Side chains at the interface of a minibinder and a DUF72 protein

A loop tyrosine, touched by side chains from two binder helices, was the most distinctive residue of this site on a bacterial DUF72 domain-containing protein. A second loop tyrosine and several arginines also met the 65-residue minibinder. Every structure and outcome here reflects a computer model's view of the interface, not a laboratory measurement.

Target sequence: MLGSERRSPVTIHVGTSGWSYSGWKGRFYPPELPSRNWLPYFAQHFTTVEINMTFYRFPQPATLRGWLAKTPPNFKFTLKANRRITHLKKLKDVAHDVRYFYILAANLKDKLGCILFQLPPSLAIDLELLDNFLDTLSSQFQNVIEFRHQSWYTPEVYQRLQLHQVAFCNVSSKKVPPTSLVTARASYFRFHGLTGGYRYSYPEEELRQWAEEIKKAQAEETYVYFNNDYKAFAVYNAQTIKKLITD

Starting binder: DRDEVLQGLFIQFIDSQDDFPSVEEGAEHFFEIYQLIADDDPSYALTLEEFIQIMEDLYAEYLKQ

The predicted pose of the binder on its target:
Amino acid sequence: MLGSERRSPVTIHVGTSGWSYSGWKGRFYPPELPSRNWLPYFAQHFTTVEINMTFYRFPQPATLRGWLAKTPPNFKFTLKANRRITHLKKLKDVAHDVRYFYILAANLKDKLGCILFQLPPSLAIDLELLDNFLDTLSSQFQNVIEFRHQSWYTPEVYQRLQLHQVAFCNVSSKKVPPTSLVTARASYFRFHGLTGGYRYSYPEEELRQWAEEIKKAQAEETYVYFNNDYKAFAVYNAQTIKKLITD
Amino acid sequence: DRDEVLQGLFIQFIDSQDDFPSVEEGAEHFFEIYQLIADDDPSYALTLEEFIQIMEDLYAEYLKQ
């Protein structure tokens, strides 16, 4: 009795990890554009940005509100969780830290995209640790976990994420297998670059293959971020994949 | 504080050091991020040369482990 049902509306947000790079001056940003105007300019070309500076320093509410003022109503900010949660405490006893981060992130209101918890590459699979960490997360937020040790790439992990509605971060990198998993309402893709990492420029054919995987995922919202920021490659690759997704 | 930010940037450099041909080039990359975090706060003020030296000193300590 299942009719061929129409898929839910799909929103695909494409952007970069960060926007403020001097190497983008004259490549993406007009040479005369002052850096204080880079975020509004970036927001004319992309609907989202992944904020990574929060990994190093908890965001100040005034800084977050300043970003709201500089971006259009439909713009989304994803915040990378602070390293205290993921790298210092390695997910142990972090309920208070997570709650504190959420309180700060809520200053972005309806422009808040995802919260990205990027784990250190040295942290191998530990299902009890994962279960305990997932229990601290609030479903009021779009939570994403990026695993950087290959041992986490197993159905037991994917099933736990799905049960808690936490997105599995799909990654293009040399260090972990490519995937296109959807474990939550949102799906999430990060492009770290292959050979050379930050300095890698994705060939169009490689981006075409990824565009097909992203389109097939059909999550309600999809977030795509390029972290290969050298010489504005992230911007060029993000613009290319945006075009390929709409083809 | 500043030292905690520098340690965080160093950890990220170590995690991605294969992407850079040298500590200096890695430090140049992460200095852009440092300046964004600093946001003109005088207690965070560092020149690029000072930042590079800090990263090289941290790397020398890292290699002793």

Those tyrosines were target Y56 and Y198. Each step made one or two replacements in the binder and was compared with the parent sequence, meaning the best design up to that point.

The first step, Q12->R, changed a glutamine in the first helix that lay against target F55 and Y56. The predicted interaction was weakened. The variant could not be placed reliably, but a longer, positive side chain may have fitted poorly near target K80 and R148.

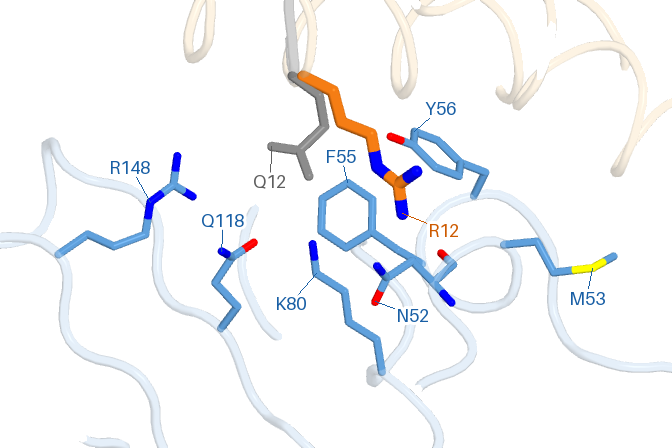
Q12->R overlaid on the parent pose, with the old side chain gray, the new one orange, and target residues including F55, Y56 and R148 blue. Throughout, dashed lines are the polar contacts of just the one model drawn; some don't hold up in repeat predictions, and the text doesn't count them.

G8->I replaced a glycine that only grazed target F55, Y56 and R83. The prediction read as a large loss in affinity. No dependable binding geometry emerged; perhaps the helix passed too close to the target to admit a branched side chain.

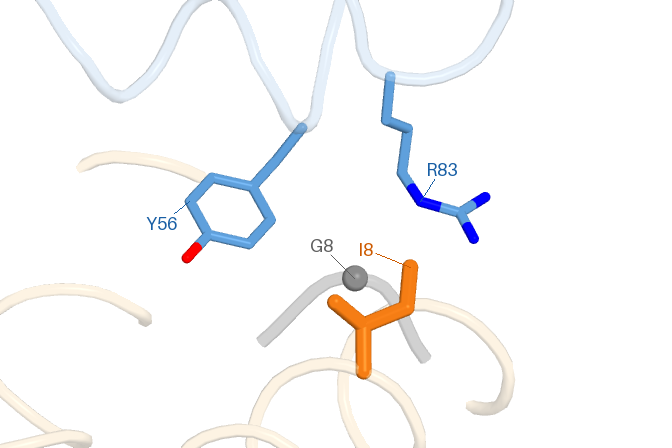
G8->I beside target Y56 and R83.

L9->V shortened a leucine resting on target Y56. The model placed it about level with the parent sequence. Valine still reached Y56, which may explain the tolerance, while target R57 gained a contact with binder V5 and lost its salt bridge to binder D41.

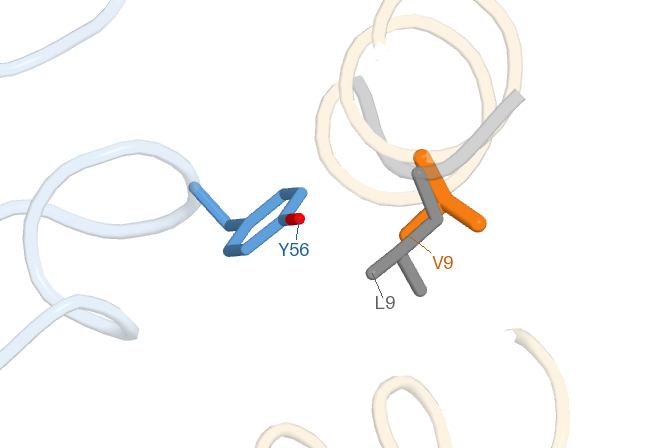
L9->V beside target Y56.

G8->E/I33->Y altered the glycine near target F55, Y56 and R83, together with a second-helix isoleucine that touched Y56. The pair produced a loss in predicted binding. The complex was uncertain, and either enlarged side chain could have crowded Y56.

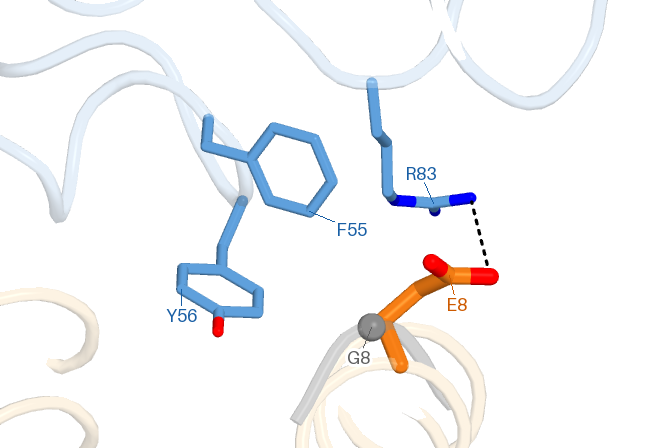
G8->E beside target F55, Y56 and R83.

E4->R/Y44->A changed a glutamate whose backbone hydrogen-bonded to target R83 and a loop tyrosine lying against target R57. The variant was predicted to engage the target about as strongly as the parent sequence did. The hydrogen bond survived, plausibly because it needed no particular side chain. Alanine made no lasting contact, and binder D40 took over the R57 salt bridge from D41.

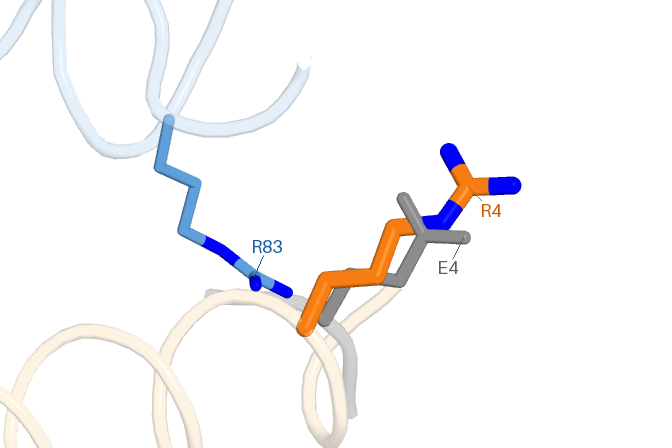
E4->R beside target R83.

L9->F put an aromatic ring in place of the leucine on target Y56. The modelled interaction was greatly strengthened, and this variant became the parent sequence. Phenylalanine kept the Y56 contact, and binder V5, E32 and I33 gained packing against target R57, Y21 and N52, respectively. Binder I37 lost its Y56 contact and its backbone hydrogen bond to R57. The larger side chain probably filled the space beside Y56 better and let both helices settle differently.

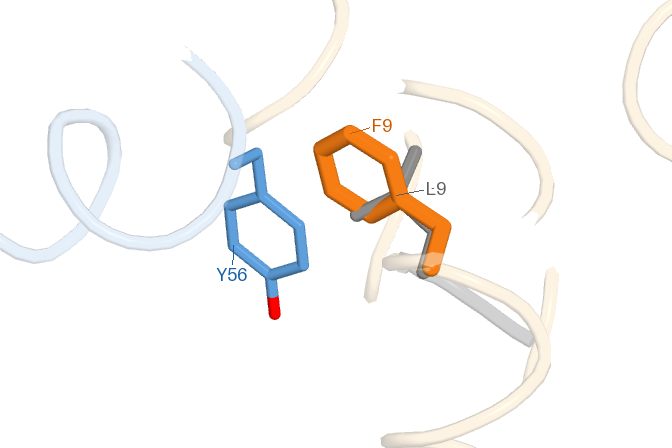
L9->F beside target Y56.

D15->E/S16->E lengthened two neighbors in the first helix. The aspartate had touched target P121 and paired with R148, while the serine had only brushed target Y198. The prediction pointed to a gain in affinity, and both replacements were carried forward. Binder E15 kept the aspartate's contacts, while E16 formed another salt bridge to R148 and both packed against and hydrogen-bonded to Y198. These additions suggested a useful reach for glutamate, although neither replacement was tested alone.

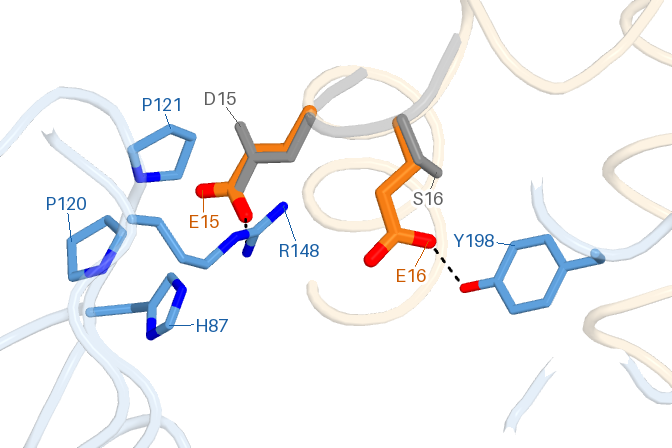
D15->E/S16->E beside target P121, R148 and Y198.

P21->L/D41->P changed two loop residues, a proline with no lasting target contact and an aspartate that lay against target R57 in a salt bridge. The model placed the variant below the parent sequence. Leucine found no partner, P41 scarcely reached R57, and binder Y44 lost its hydrogen bond to that arginine. New backbone bonds to R57 from binder I37 and D40 apparently did not compensate, though altered flexibility in either loop could also have mattered.

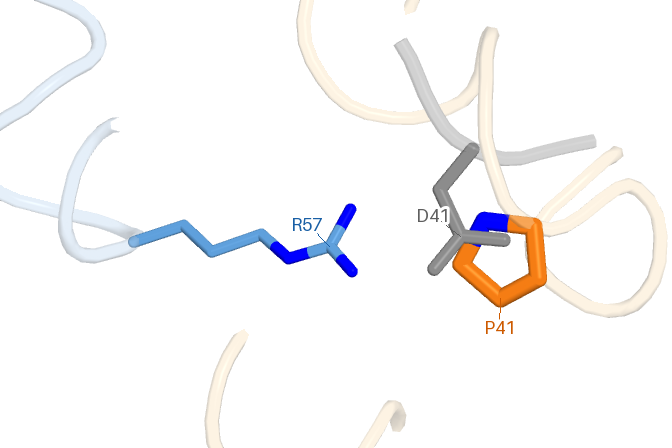
D41->P beside target R57.

Q12->I/D40->F replaced the glutamine on target F55 and Y56 and a second-helix aspartate hydrogen-bonded to target T63. Introduced into the parent sequence, the pair lowered predicted binding. Isoleucine retained both aromatic contacts, and phenylalanine lay against target M53, T63 and W67. The extra nonpolar contact may not have repaid the loss of polar groups at one or both positions.

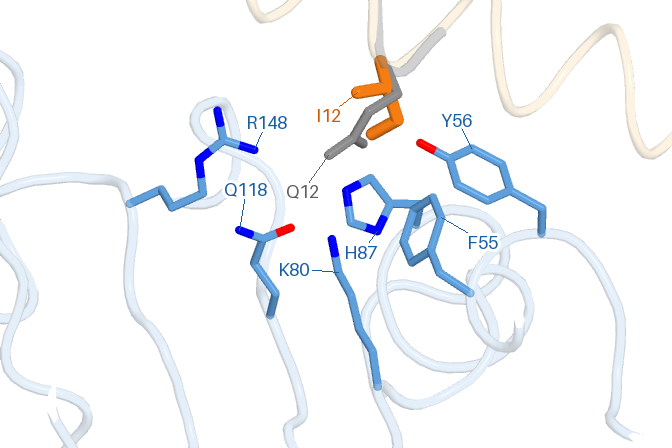
Q12->I beside target F55, Y56, K80 and Q118.

H29->L removed a second-helix histidine that leaned on target Y198 and hydrogen-bonded to target D229. The variant was predicted to engage the target far less strongly than the parent sequence did. Leucine held neither partner, and the binder shifted, losing the packing of its Q12 on target F55 and Y56 and of its D41 on target R57. Histidine, offering both a flat ring and polar nitrogens, probably helped position the whole binder.

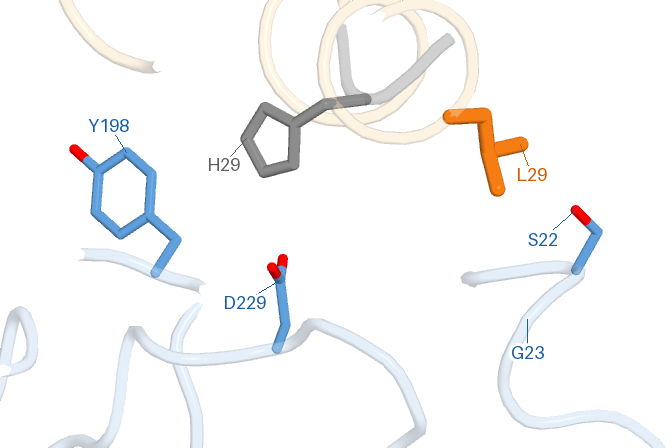
H29->L beside target S22, Y198 and D229.

H29->I/D41->Y changed the same histidine, between target Y198 and D229, and the aspartate paired with target R57. The computed interaction was greatly weakened, with no trustworthy placement of the binder. Isoleucine's side chain cannot hydrogen-bond to D229 and tyrosine lacks aspartate's charge, so both may have contributed.

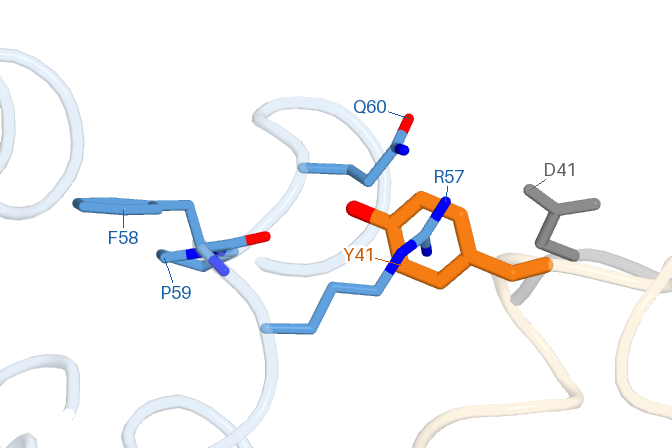
D41->Y overlaid on the parent pose, beside target R57, P59 and Q60.

D19->S/H29->N replaced a first-helix aspartate that paired with target K174 and touched G197, along with the histidine on target Y198 and D229. The prediction read as a loss in affinity. Serine touched Y198 but made no salt bridge, while asparagine kept the D229 hydrogen bond without packing against Y198. That bond alone may have been insufficient, although the two replacements could not be separated.

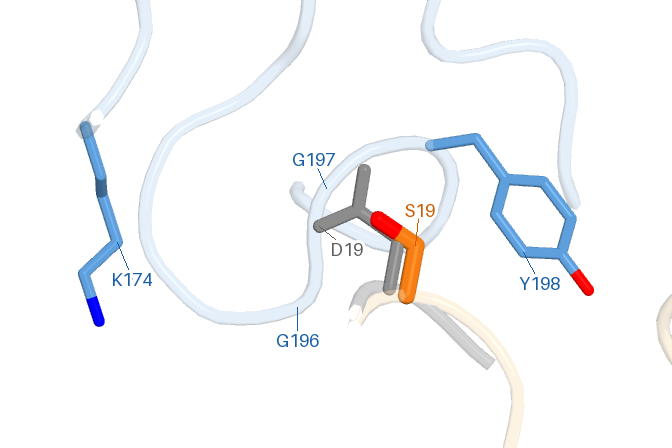
D19->S beside target K174, G197 and Y198.

Q12->L/E16->L exchanged the glutamine on target F55 and Y56 and the glutamate linking target R148 and Y198. The model ranked the variant far below the parent sequence and gave no reliable complex. Two leucines presumably could not supply the polar interactions available around R148.

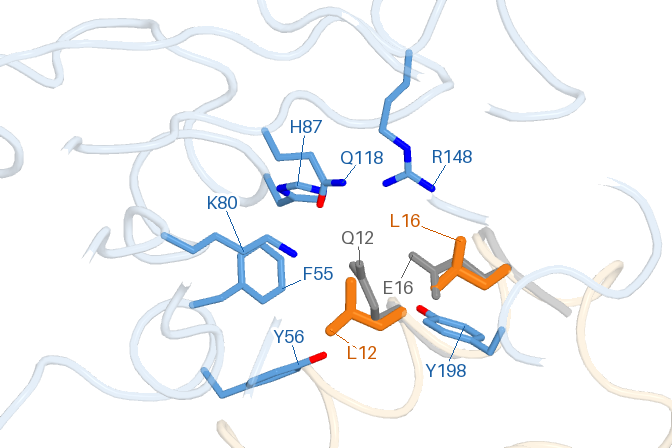
Q12->L/E16->L overlaid on the parent pose, beside target F55, Y56, R148 and Y198.

D19->Y changed only the aspartate by target K174 and G197. It produced essentially no net change in predicted binding and was not kept. Tyrosine spread across target K175, G196, G197 and Y198, and binder D18 gained a salt bridge to K175. These contacts may simply have offset the lost pairing with K174.

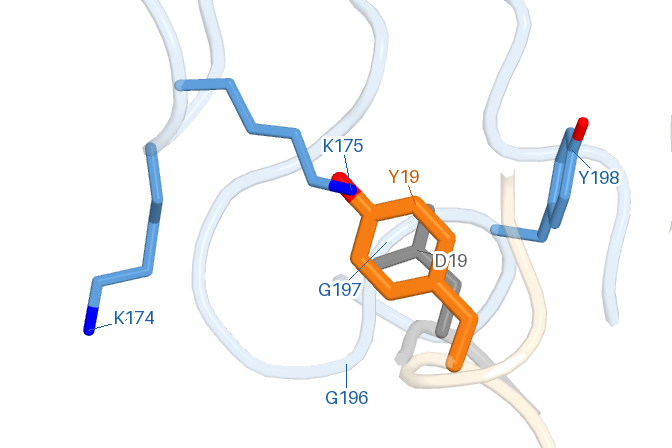
D19->Y beside target K174, K175, G196, G197 and Y198.

E15->A/H29->F replaced the glutamate on target P121 and R148 and the histidine on target Y198 and D229. The variant was expected to bind far less strongly than the parent sequence. Its geometry was unresolved, but alanine lacks the charge for R148 and phenylalanine offers a ring without a hydrogen-bonding group for D229, so either could have been responsible.

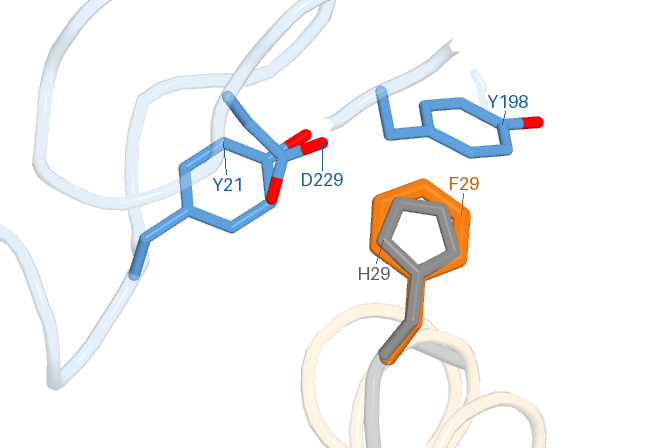
H29->F overlaid on the parent pose, beside target Y21, Y198 and D229.

F9->M/P21->T changed the phenylalanine on target Y56 and the loop proline that had no regular target partner. The predicted interaction was roughly preserved, and the parent sequence stayed. Methionine still touched Y56, and threonine remained unengaged. Set beside leucine and valine, this suggested that reach mattered more than aromaticity at position 9.

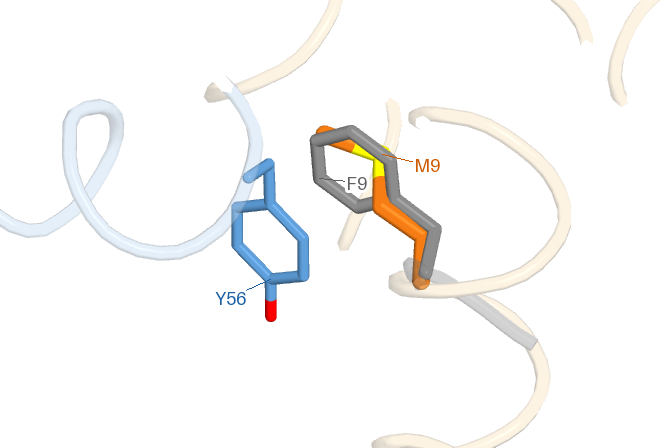
F9->M beside target Y56.

I11->D/E32->N replaced a first-helix isoleucine that skimmed target R83 and a second-helix glutamate that touched target Y21 and S22, hydrogen-bonding to the latter. The prediction indicated a gain in affinity, and both replacements were kept. Aspartate formed a salt bridge with R83, while asparagine retained the Y21 contact and the bonds to the S22 side chain and backbone. The new charge pair was a plausible cause, but it was never isolated.

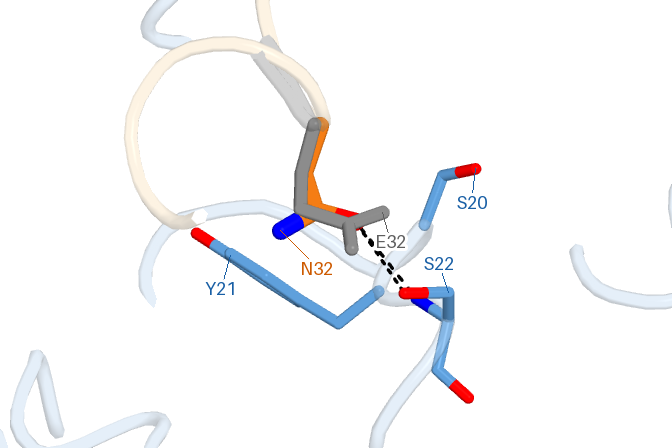
E32->N beside target S20, Y21 and S22.

The best design overall carried L9->F/I11->D/D15->E/S16->E/E32->N. It was predicted to bind far better than the starting binder, with a confidently modelled interface.

Final binder: DRDEVLQGFFDQFIEEQDDFPSVEEGAEHFFNIYQLIADDDPSYALTLEEFIQIMEDLYAEYLKQ

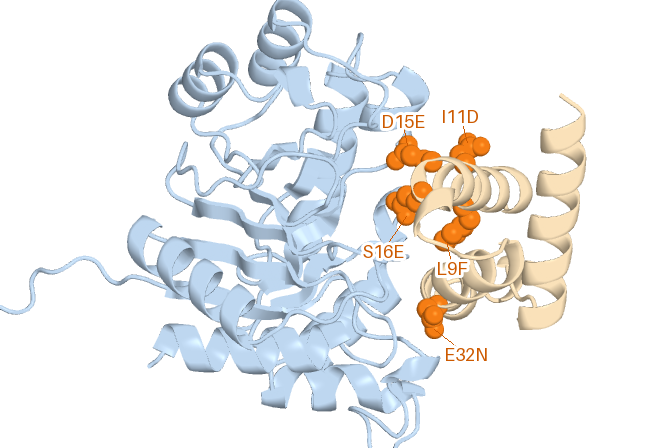
The final complex, with the target pale blue, the binder pale orange, and side chains that differ from the start as orange spheres.

Taken together, the predictions favored a binder that held both target tyrosines and met the surrounding arginines with acids. At target Y56 they favored phenylalanine or methionine at binder position 9, alongside binder Q12 and I33, with L36 and I37 extending the nonpolar face. At target Y198 they favored binder H29, which also hydrogen-bonded to target D229, supported by binder F20 and E16. In the best design, binder D11 paired with target R83, binder E15 with target R148, and binder D40 and D41 with target R57, while binder N32 supplied hydrogen bonds to target S22.

Binder positions 4, 19, 21 and 44 each tolerated at least one replacement. The predictions disfavored every variant that enlarged binder G8 or replaced Q12 or H29. They also went against trading the acids at 15, 16, 40 and 41 for nonpolar or aromatic residues, although those changes were seen only in pairs with others.